# Mutational analysis of an antibody Fv modelled against a CGNR zinc finger protein

An aspartate on one helix of the target was the site's most distinctive residue, met by an asparagine, a serine and an arginine of the starting antibody Fv. The target was a zinc finger CGNR domain-containing protein from Actinomycetes, possibly a single domain of it. All structures and binding outcomes here were computed, and none was measured.

Target sequence: MDTAEARAIDEALLIDLLNTTPVVDDQPIDLLAGVADGRDWLSARGGTGSVEELRVCRAVRDDLQRVVRGEASPSSLRTYLDGLSRVPVLTDDALDWNLQVAEDRRLAARIVLAWAEIRETIPGALRPCANDECRLFLLDRSRAGTARWCSMATCGNKMKARRHRARAAGD

Starting Fv: VH: QVQLQQSDAELVKPGASVKISCKASGYTFDDNSMHWAKQKPEQGLEWIGYIFPGIGVTKYNEKFKGKATLTADKSSSTAYMQLNSLTSEDSAVYFCKRGELAHWGQGTTLTVSS VL: DIQMTQSPASLSVSVGETVTITCRASENSILGLAWYQQKQGKSPQLLVYATLIKNDGVPSRFSGSGSGTQYSLKINSLQSEDFGSYYCQHQDHNYSTFGGGTRLEIK

Modelled complex:
Amino acid sequence: MDTAEARAIDEALLIDLLNTTPVVDDQPIDLLAGVADGRDWLSARGGTGSVEELRVCRAVRDDLQRVVRGEASPSSLRTYLDGLSRVPVLTDDALDWNLQVAEDRRLAARIVLAWAEIRETIPGALRPCANDECRLFLLDRSRAGTARWCSMATCGNKMKARRHRARAAGD
Amino acid sequence: QVQLQQSDAELVKPGASVKISCKASGYTFDDNSMHWAKQKPEQGLEWIGYIFPGIGVTKYNEKFKGKATLTADKSSSTAYMQLNSLTSEDSAVYFCKRGELAHWGQGTTLTVSS
Amino acid sequence: DIQMTQSPASLSVSVGETVTITCRASENSILGLAWYQQKQGKSPQLLVYATLIKNDGVPSRFSGSGSGTQYSLKINSLQSEDFGSYYCQHQDHNYSTFGGGTRLEIK
Repeated sequence: MDTAEARAIDEALLIDLLNTTPVVDDQPIDLLAGVADGRDWLSARGGTGSVEELRVCRAVRDDLQRVVRGEASPSSLRTYLDGLSRVPVLTDDALDWNLQVAEDRRLAARIVLAWAEIRETIPGALRPCANDECRLFLLDRSRAGTARWCSMATCGNKMKARRHRARAAGD
Repeated sequence: QVQLQQSDAELVKPGASVKISCKASGYTFDDNSMHWAKQKPEQGLEWIGYIFPGIGVTKYNEKFKGKATLTADKSSSTAYMQLNSLTSEDSAVYFCKRGELAHWGQGTTLTVSS
Repeated sequence: DIQMTQSPASLSVSVGETVTITCRASENSILGLAWYQQKQGKSPQLLVYATLIKNDGVPSRFSGSGSGTQYSLKINSLQSEDFGSYYCQHQDHNYSTFGGGTRLEIK
């Protein structure tokens, strides 16, 4: 797997984790609250699916959500990188770098590293959805950097329709 | 061990309603999602929606809003899907499914025939 | 909503042949795909999840691959028990979308 593919996967994993607390029919839900659902979510994304992995991933999600909202310091993420190293592996095709970390902590570590890379290379690209009733996040990789909504399907069209009705009602 | 036992096949007339059940065991029913899918003969699978039984929150594929209603009875660990205003297009096998990964019920065949 | 375009829709092959089934997603950023096998009259059975990970008990002749918008399931040295239908699935708690399926028939 090349470096660009690995980076894209870990960025998608970060966004997917951040968005496990959606609002559905005006009720907040946690897609990781049930142990069976949480372990399935982790396994589907290449995790061990252990109870310990679920605990760590819930914790890193909650901490990352606070950090991205500006409610906590990036230093609060330090613990998820404990015991982490990269080990070079020479193959017939390339020099690869393997992440060495406890298996139950690997997903959390990958996610924090992806967040750190985004913060360093495209500051401000990762941010909460502008809809104040929404608890989702977006990653805006566009050159303009002006995206406001987690997606047009989820919030963009909803907020445009709401503004249109408000203008019509206020004439 | 997770087991999902669905109700028996149904033969119904157009315009009627039907309620398909899915009895769950081997996990905490209240705290975990139950999904439903439709498979027409010789065709692909379509996701219908999910329910979180403990809080009653549902989410539907837009195609199935108004057609399907998902409910759950926590005391019996049983999820239900009601299908309304049946037409021949609703003839299919319907599956319940726990969460994202594959613990599927055995399927319930619905035949809508005049 | 993410649409999954699966191909081919059907395939007639002989035992021992190698088969590749593909799914194309309408958007980037799919973390992983699940692949299911379904025998006639049965519920789908998970073969591969997280794009690459074989479910327990799945033979080594099955392998998944892909990234971004393009994903494949490969079956090396097809066996008689491999005939049936195959589906890909994008997994997302907001919604879930299946590919249209591939019917694998004996030639």

HC and LC denote the binder's heavy and light chains, each numbered sequentially. The aspartate, target D37, shared a helical stretch with A36, D40, A44 and R45, and a neighbouring target loop presented nonpolar V24, I29 and L31. Each round mutated the current lead, initially the starting Fv.

## Round 1: HC E to W at position 100, LC I to K at position 53

HC E100, in CDR-H3, formed a salt bridge with target R45, and LC I53, in CDR-L2, rested on target G46. The binder carrying both mutations was predicted to outperform the starting Fv and became the current lead.

HC W100 lay against target D37 and D40, its backbone hydrogen-bonding to D40, while LC K53 bonded to the backbone of target G46 and G47. These contacts apparently outweighed several losses, including the R45 bridge and one between HC R98 and target D37. Neither mutation could be credited alone.

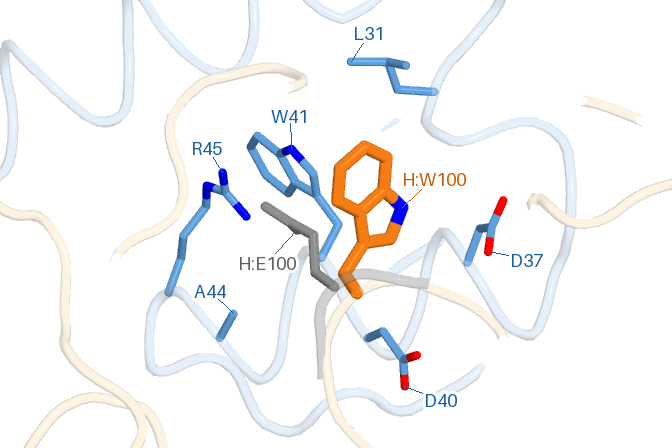
HC E to W at position 100, with the old side chain gray, the new one orange and target residues, including D37, D40 and R45, blue. Only one of the repeated predictions is pictured each time, with dashes for its possible hydrogen bonds; only those that persist from model to model count as bonds in the text.

## Round 2: HC R to P at position 98, LC Y to F at position 49

HC R98, in CDR-H3, touched target A36 and paired with D40, and framework residue LC Y49 leaned on target S43. This variant was predicted to be a far weaker binder than the current lead.

No reliable complex emerged. Proline removes the charge and constrains the backbone, and phenylalanine lacks a hydroxyl, but their effects were not separated.

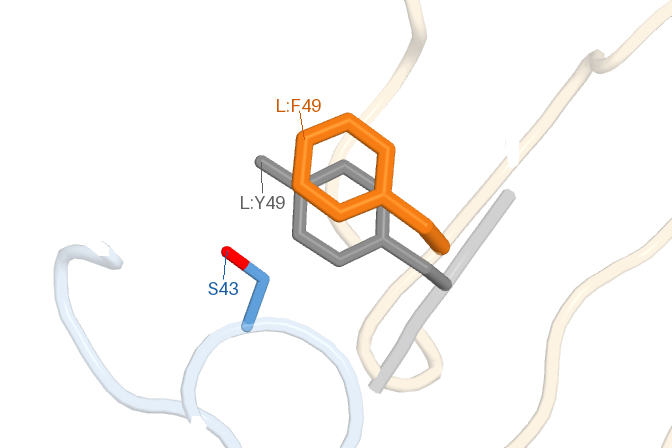
LC Y to F at position 49 beside target S43, overlaid on the lead's pose.

## Round 3: HC W to H at position 100, LC N to T at position 94

HC W100 covered target D37 and D40, whereas LC N94, in CDR-L3, had no steady target contact. Computationally, the variant bound much less favorably than the current lead.

HC H100 only grazed target D40, and LC T94 still made no steady contact. HC L101 lost target D40, and hydrogen bonds to target G46 and E5 disappeared. The smaller ring probably filled the space poorly, although an indirect effect of LC T94 remained possible.

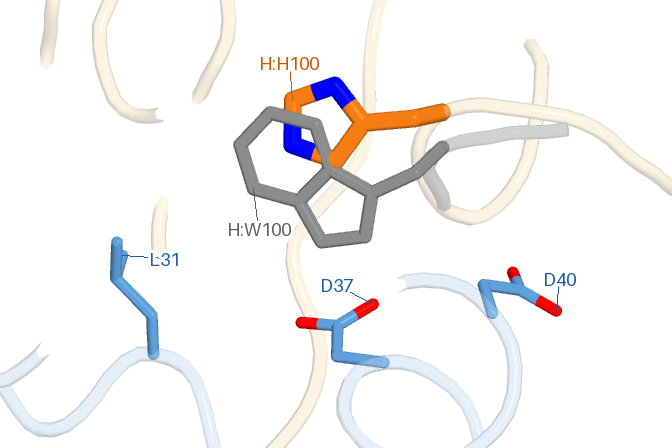
HC W to H at position 100 near target L31, D37 and D40.

## Round 4: HC N to S at position 32, HC I to L at position 55

HC N32, in CDR-H1, sat against target G34, A36 and D37 and hydrogen-bonded to the backbone of the last two. HC I55, in CDR-H2, touched target I29. With both mutations, the modelled hold on the target was far weaker.

The variant could not be placed with certainty. Serine may have been too short for the backbone bonds, though the leucine's different branching could also have mattered.

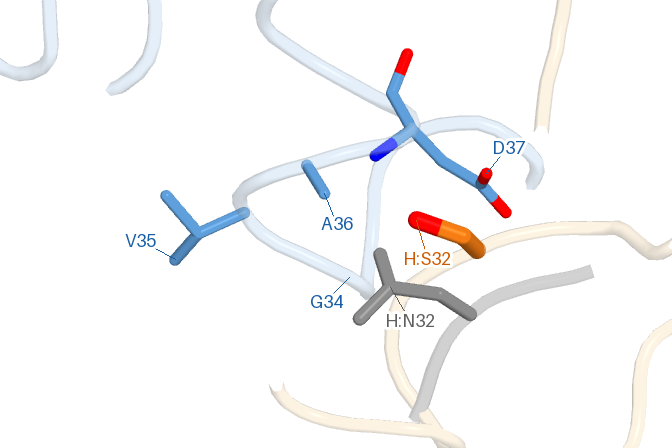
HC N to S at position 32 near target G34, A36 and D37, overlaid on the lead's pose.

## Round 5: HC L to E at position 101

HC L101, in CDR-H3, nestled against target D40, S43 and A44. The mutation yielded a much looser predicted binder.

HC E101 merely brushed target A44. HC W100 lost target D40 while gaining target L31, and LC Y49 picked up target A44. A carboxylate probably suited this spot poorly, replacing nonpolar contact with a like charge near D40.

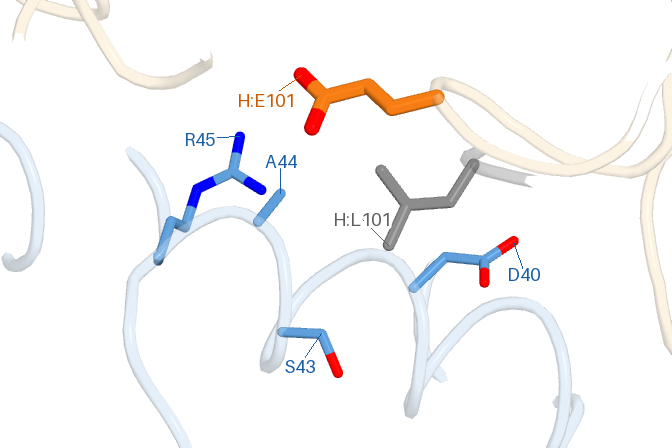
HC L to E at position 101 near target D40, S43 and A44.

## Round 6: HC V to L at position 57, LC K to L at position 53

HC V57, in CDR-H2, met target V24, Q27 and I29, and LC K53 bonded to the backbone of target G46 and G47. The predicted affinity of this variant trailed that of the current lead by far.

Its binding geometry was unresolved. Leucine cannot supply lysine's side-chain hydrogen bonds and might crowd the space held by valine, so either mutation could have been responsible.

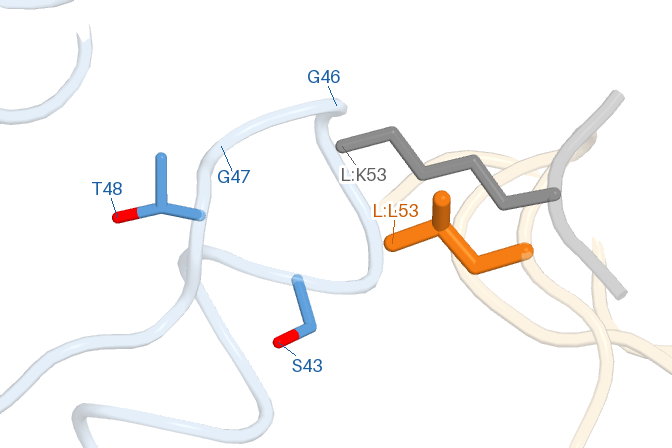
LC K to L at position 53 near target G46 and G47, overlaid on the lead's pose.

## Round 7: HC L to R at position 101

HC L101 contacted target D40, S43 and A44. The binder carrying arginine there was predicted to fall far short of the current lead.

No dependable complex was obtained, despite a charge complementary to D40. Since glutamate had also fared badly, nonpolar fit probably mattered more here than charge pairing.

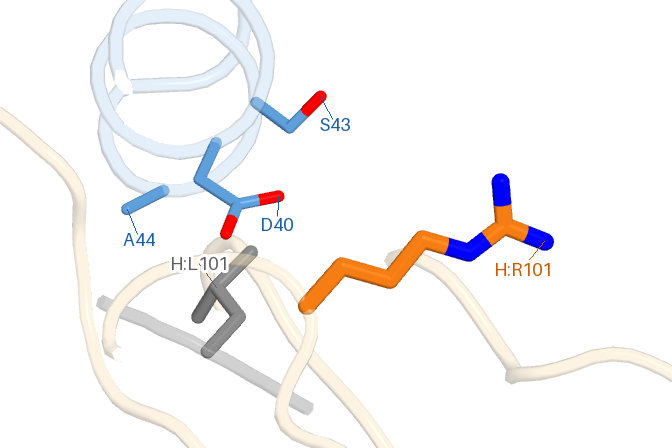
HC L to R at position 101 near target D40, S43 and A44, overlaid on the lead's pose.

## Round 8: HC F to T at position 52

HC F52, in CDR-H2, lay across target I29 and L31. The threonine variant was expected to be a much weaker binder than the current lead.

Its position on the target was uncertain. A small, polar side chain presumably could not cover these aliphatic residues as the ring had.

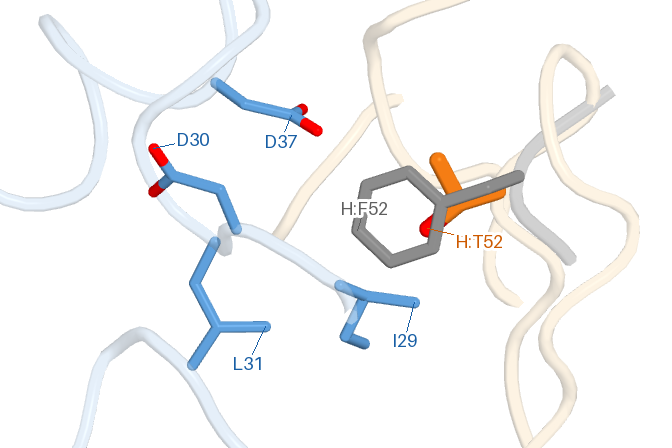
HC F to T at position 52 near target I29 and L31, overlaid on the lead's pose.

## Round 9: LC H to W at position 93

LC H93, in CDR-L3, made only glancing contact with target D16, N19, L31, W41 and R45. Computationally, the tryptophan variant bound more favorably than the current lead, which it replaced.

LC W93 settled against target P22, V24, L31 and L136. Target L31 also gained HC W100 as a partner while losing HC F52, and a bond to target E5 was lost. The larger ring likely helped by burying this nonpolar patch.

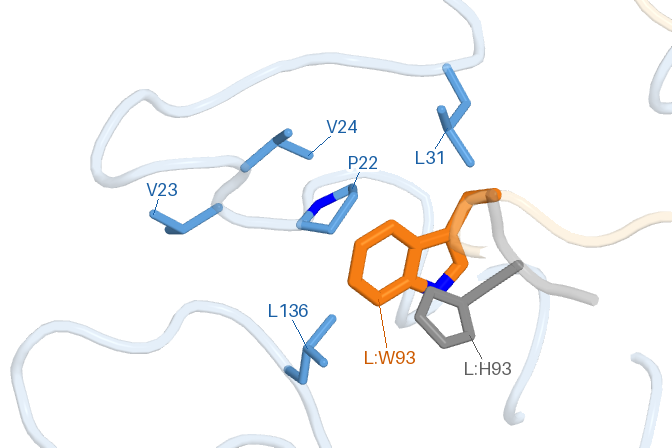
LC H to W at position 93 near target P22, V24, L31 and L136, with the earlier binder overlaid on the variant's pose.

## Round 10: HC N to Y at position 32

HC N32 still touched target G34 and bonded to the backbone of A36 and D37. In the tyrosine variant, the predicted hold on the target was much weaker.

No trustworthy arrangement was found. Together with the serine variant, this suggested that the position needed the size and hydrogen-bonding geometry of asparagine.

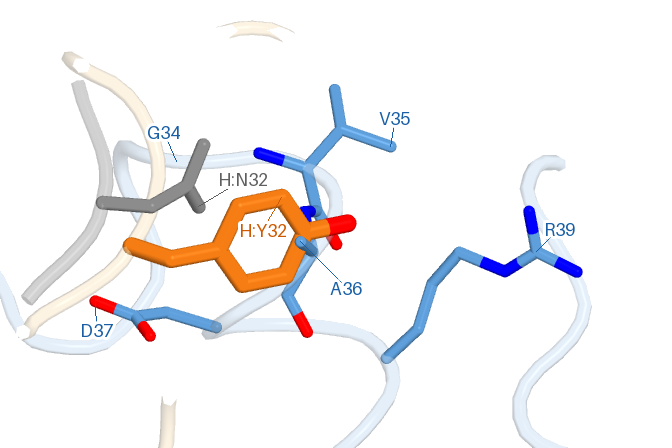
HC N to Y at position 32 near target G34, A36 and D37, overlaid on the lead's pose.

## Round 11: HC S to K at position 33

HC S33, in CDR-H1, hydrogen-bonded to target D37 through both backbone and side chain. Lysine yielded a far looser binder in the model.

The complex was poorly defined. Although lysine can pair with aspartate, it was probably too long for such a close approach.

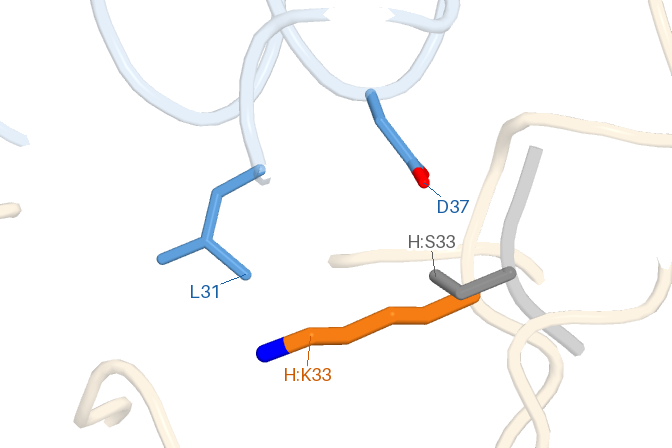
HC S to K at position 33 near target L31 and D37, overlaid on the lead's pose.

## Round 12: HC L to N at position 101, LC K to T at position 53

HC L101 lay on target D40, S43 and A44, its backbone now bonded to D40, and LC K53 engaged target G46 and G47. The computed affinity conferred by this pair was far below that of the current lead.

No convincing complex resulted. Another polar replacement for HC L101 fitted the earlier pattern, but threonine's shorter reach could also have contributed.

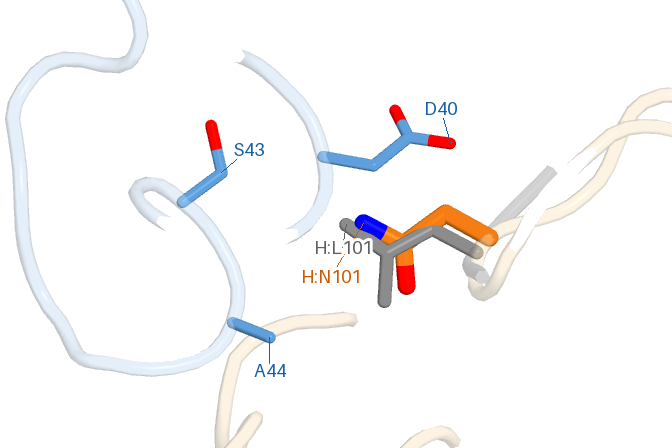
HC L to N at position 101 near target D40, S43 and A44, overlaid on the lead's pose.

## Round 13: HC D to T at position 31

HC D31, in CDR-H1, shared a backbone-to-backbone hydrogen bond with target G34. The binder carrying threonine was predicted to underperform the current lead by a wide margin.

It could not be positioned reliably. The contacts did not explain this, since threonine retains the same backbone groups.

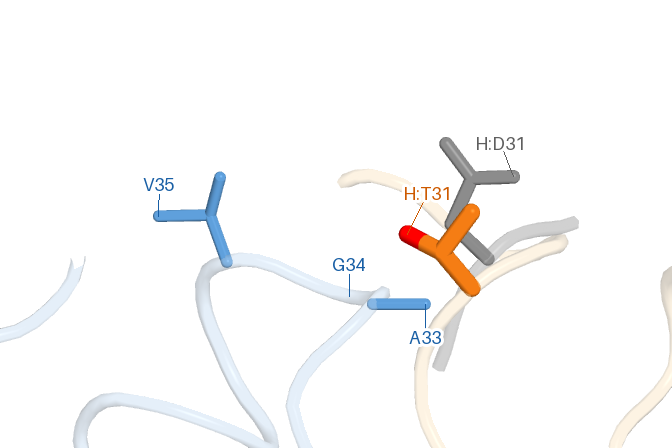
HC D to T at position 31 near target G34, overlaid on the lead's pose.

## Round 14: HC R to S at position 98, LC I to Q at position 30

HC R98 bonded to the backbone of target A36 and formed a salt bridge with D40. LC I30, in CDR-L1, touched target I9. This variant was predicted to be a weaker binder than the current lead.

HC S98 scarcely reached target D40, and LC Q30 rested on target A12 instead of I9. Loss of the salt bridge, which proline would also have removed, was a plausible cause but was not isolated.

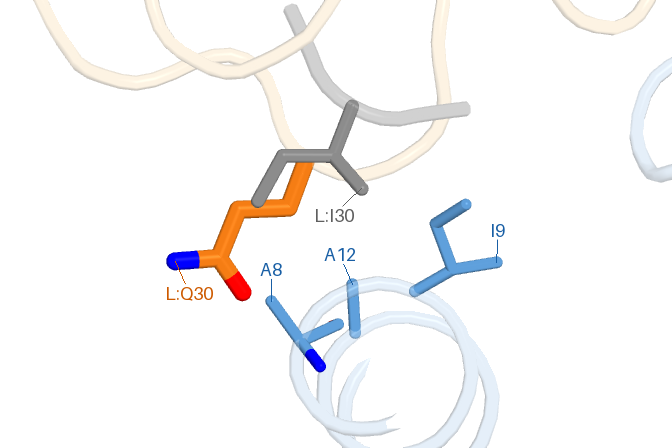
LC I to Q at position 30 near target I9 and A12.

## Round 15: HC F to S at position 52, LC K to A at position 53

HC F52 covered target I29, and LC K53 bonded to the backbone of target G46 and G47. Computationally, the variant bound far less favorably than the current lead.

Its placement was indeterminate. Losing the ring may have sufficed, as it had with threonine, leaving the alanine's contribution unknown.

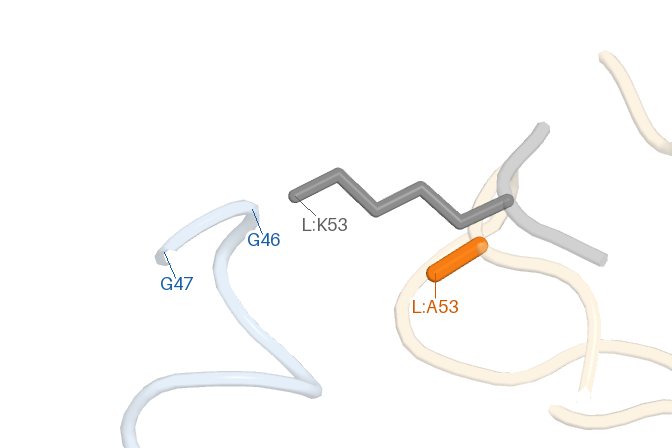
LC K to A at position 53 near target G46 and G47, overlaid on the lead's pose.

## Round 16: LC I to G at position 30, LC L to Y at position 31

In CDR-L1, LC I30 touched target I9, and LC L31 met target A12, L13, D16 and R45. With both mutations, the predicted hold on the target was stronger, and the variant became the current lead.

LC G30 only skimmed target I9 and A12, while LC Y31 lay against target A44 and R45. Aromatic rings often sit well against arginine, and glycine may have let the loop adjust, but neither mutation was tested alone.

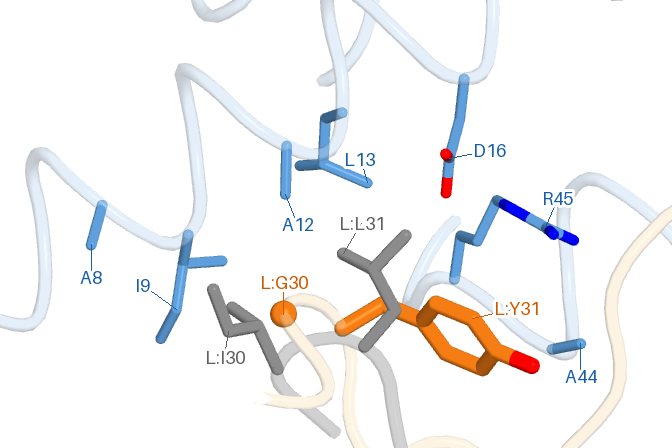
LC I to G at position 30 and L to Y at position 31, near target I9, A12, D16, A44 and R45.

## Final design and preferences of the target

The round 16 variant was the best overall, with a confidently modelled interface and far stronger predicted binding than the starting Fv. It carried HC W100 and LC G30, Y31, K53 and W93.

Final Fv: VH: QVQLQQSDAELVKPGASVKISCKASGYTFDDNSMHWAKQKPEQGLEWIGYIFPGIGVTKYNEKFKGKATLTADKSSSTAYMQLNSLTSEDSAVYFCKRGWLAHWGQGTTLTVSS VL: DIQMTQSPASLSVSVGETVTITCRASENSGYGLAWYQQKQGKSPQLLVYATLKKNDGVPSRFSGSGSGTQYSLKINSLQSEDFGSYYCQHQDWNYSTFGGGTRLEIK

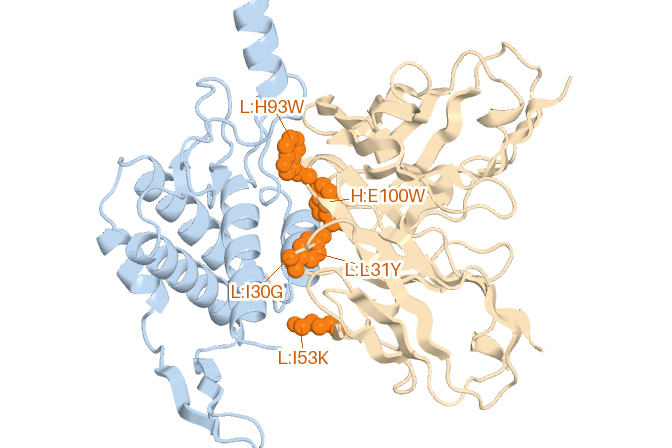
The final complex, with the target pale blue, the binder pale orange and side chains differing from the start as orange spheres.

Around target A36 and D37, the predictions favored compact hydrogen-bonding residues, HC N32 and S33, with HC D31 retained beside them. Along the helix from D37 to A44, they favored the large ring of HC W100 and nonpolar HC L101. On the nonpolar loop residues they favored aromatics: HC F52 on target I29, and LC W93 on target P22, V24, L31 and L136.

Other preferences rested only on paired mutations: HC R98 opposite target D40, LC K53 reaching the backbone of target G46 and G47, and LC Y31 against target R45, with G30 beside it.

The predictions disfavored bulk at HC positions 32 and 33, small polar residues at HC position 52, and charged or polar residues at HC position 101. Even near target D37 and D40, adding positive charge was predicted to weaken binding when it displaced a well-fitting side chain.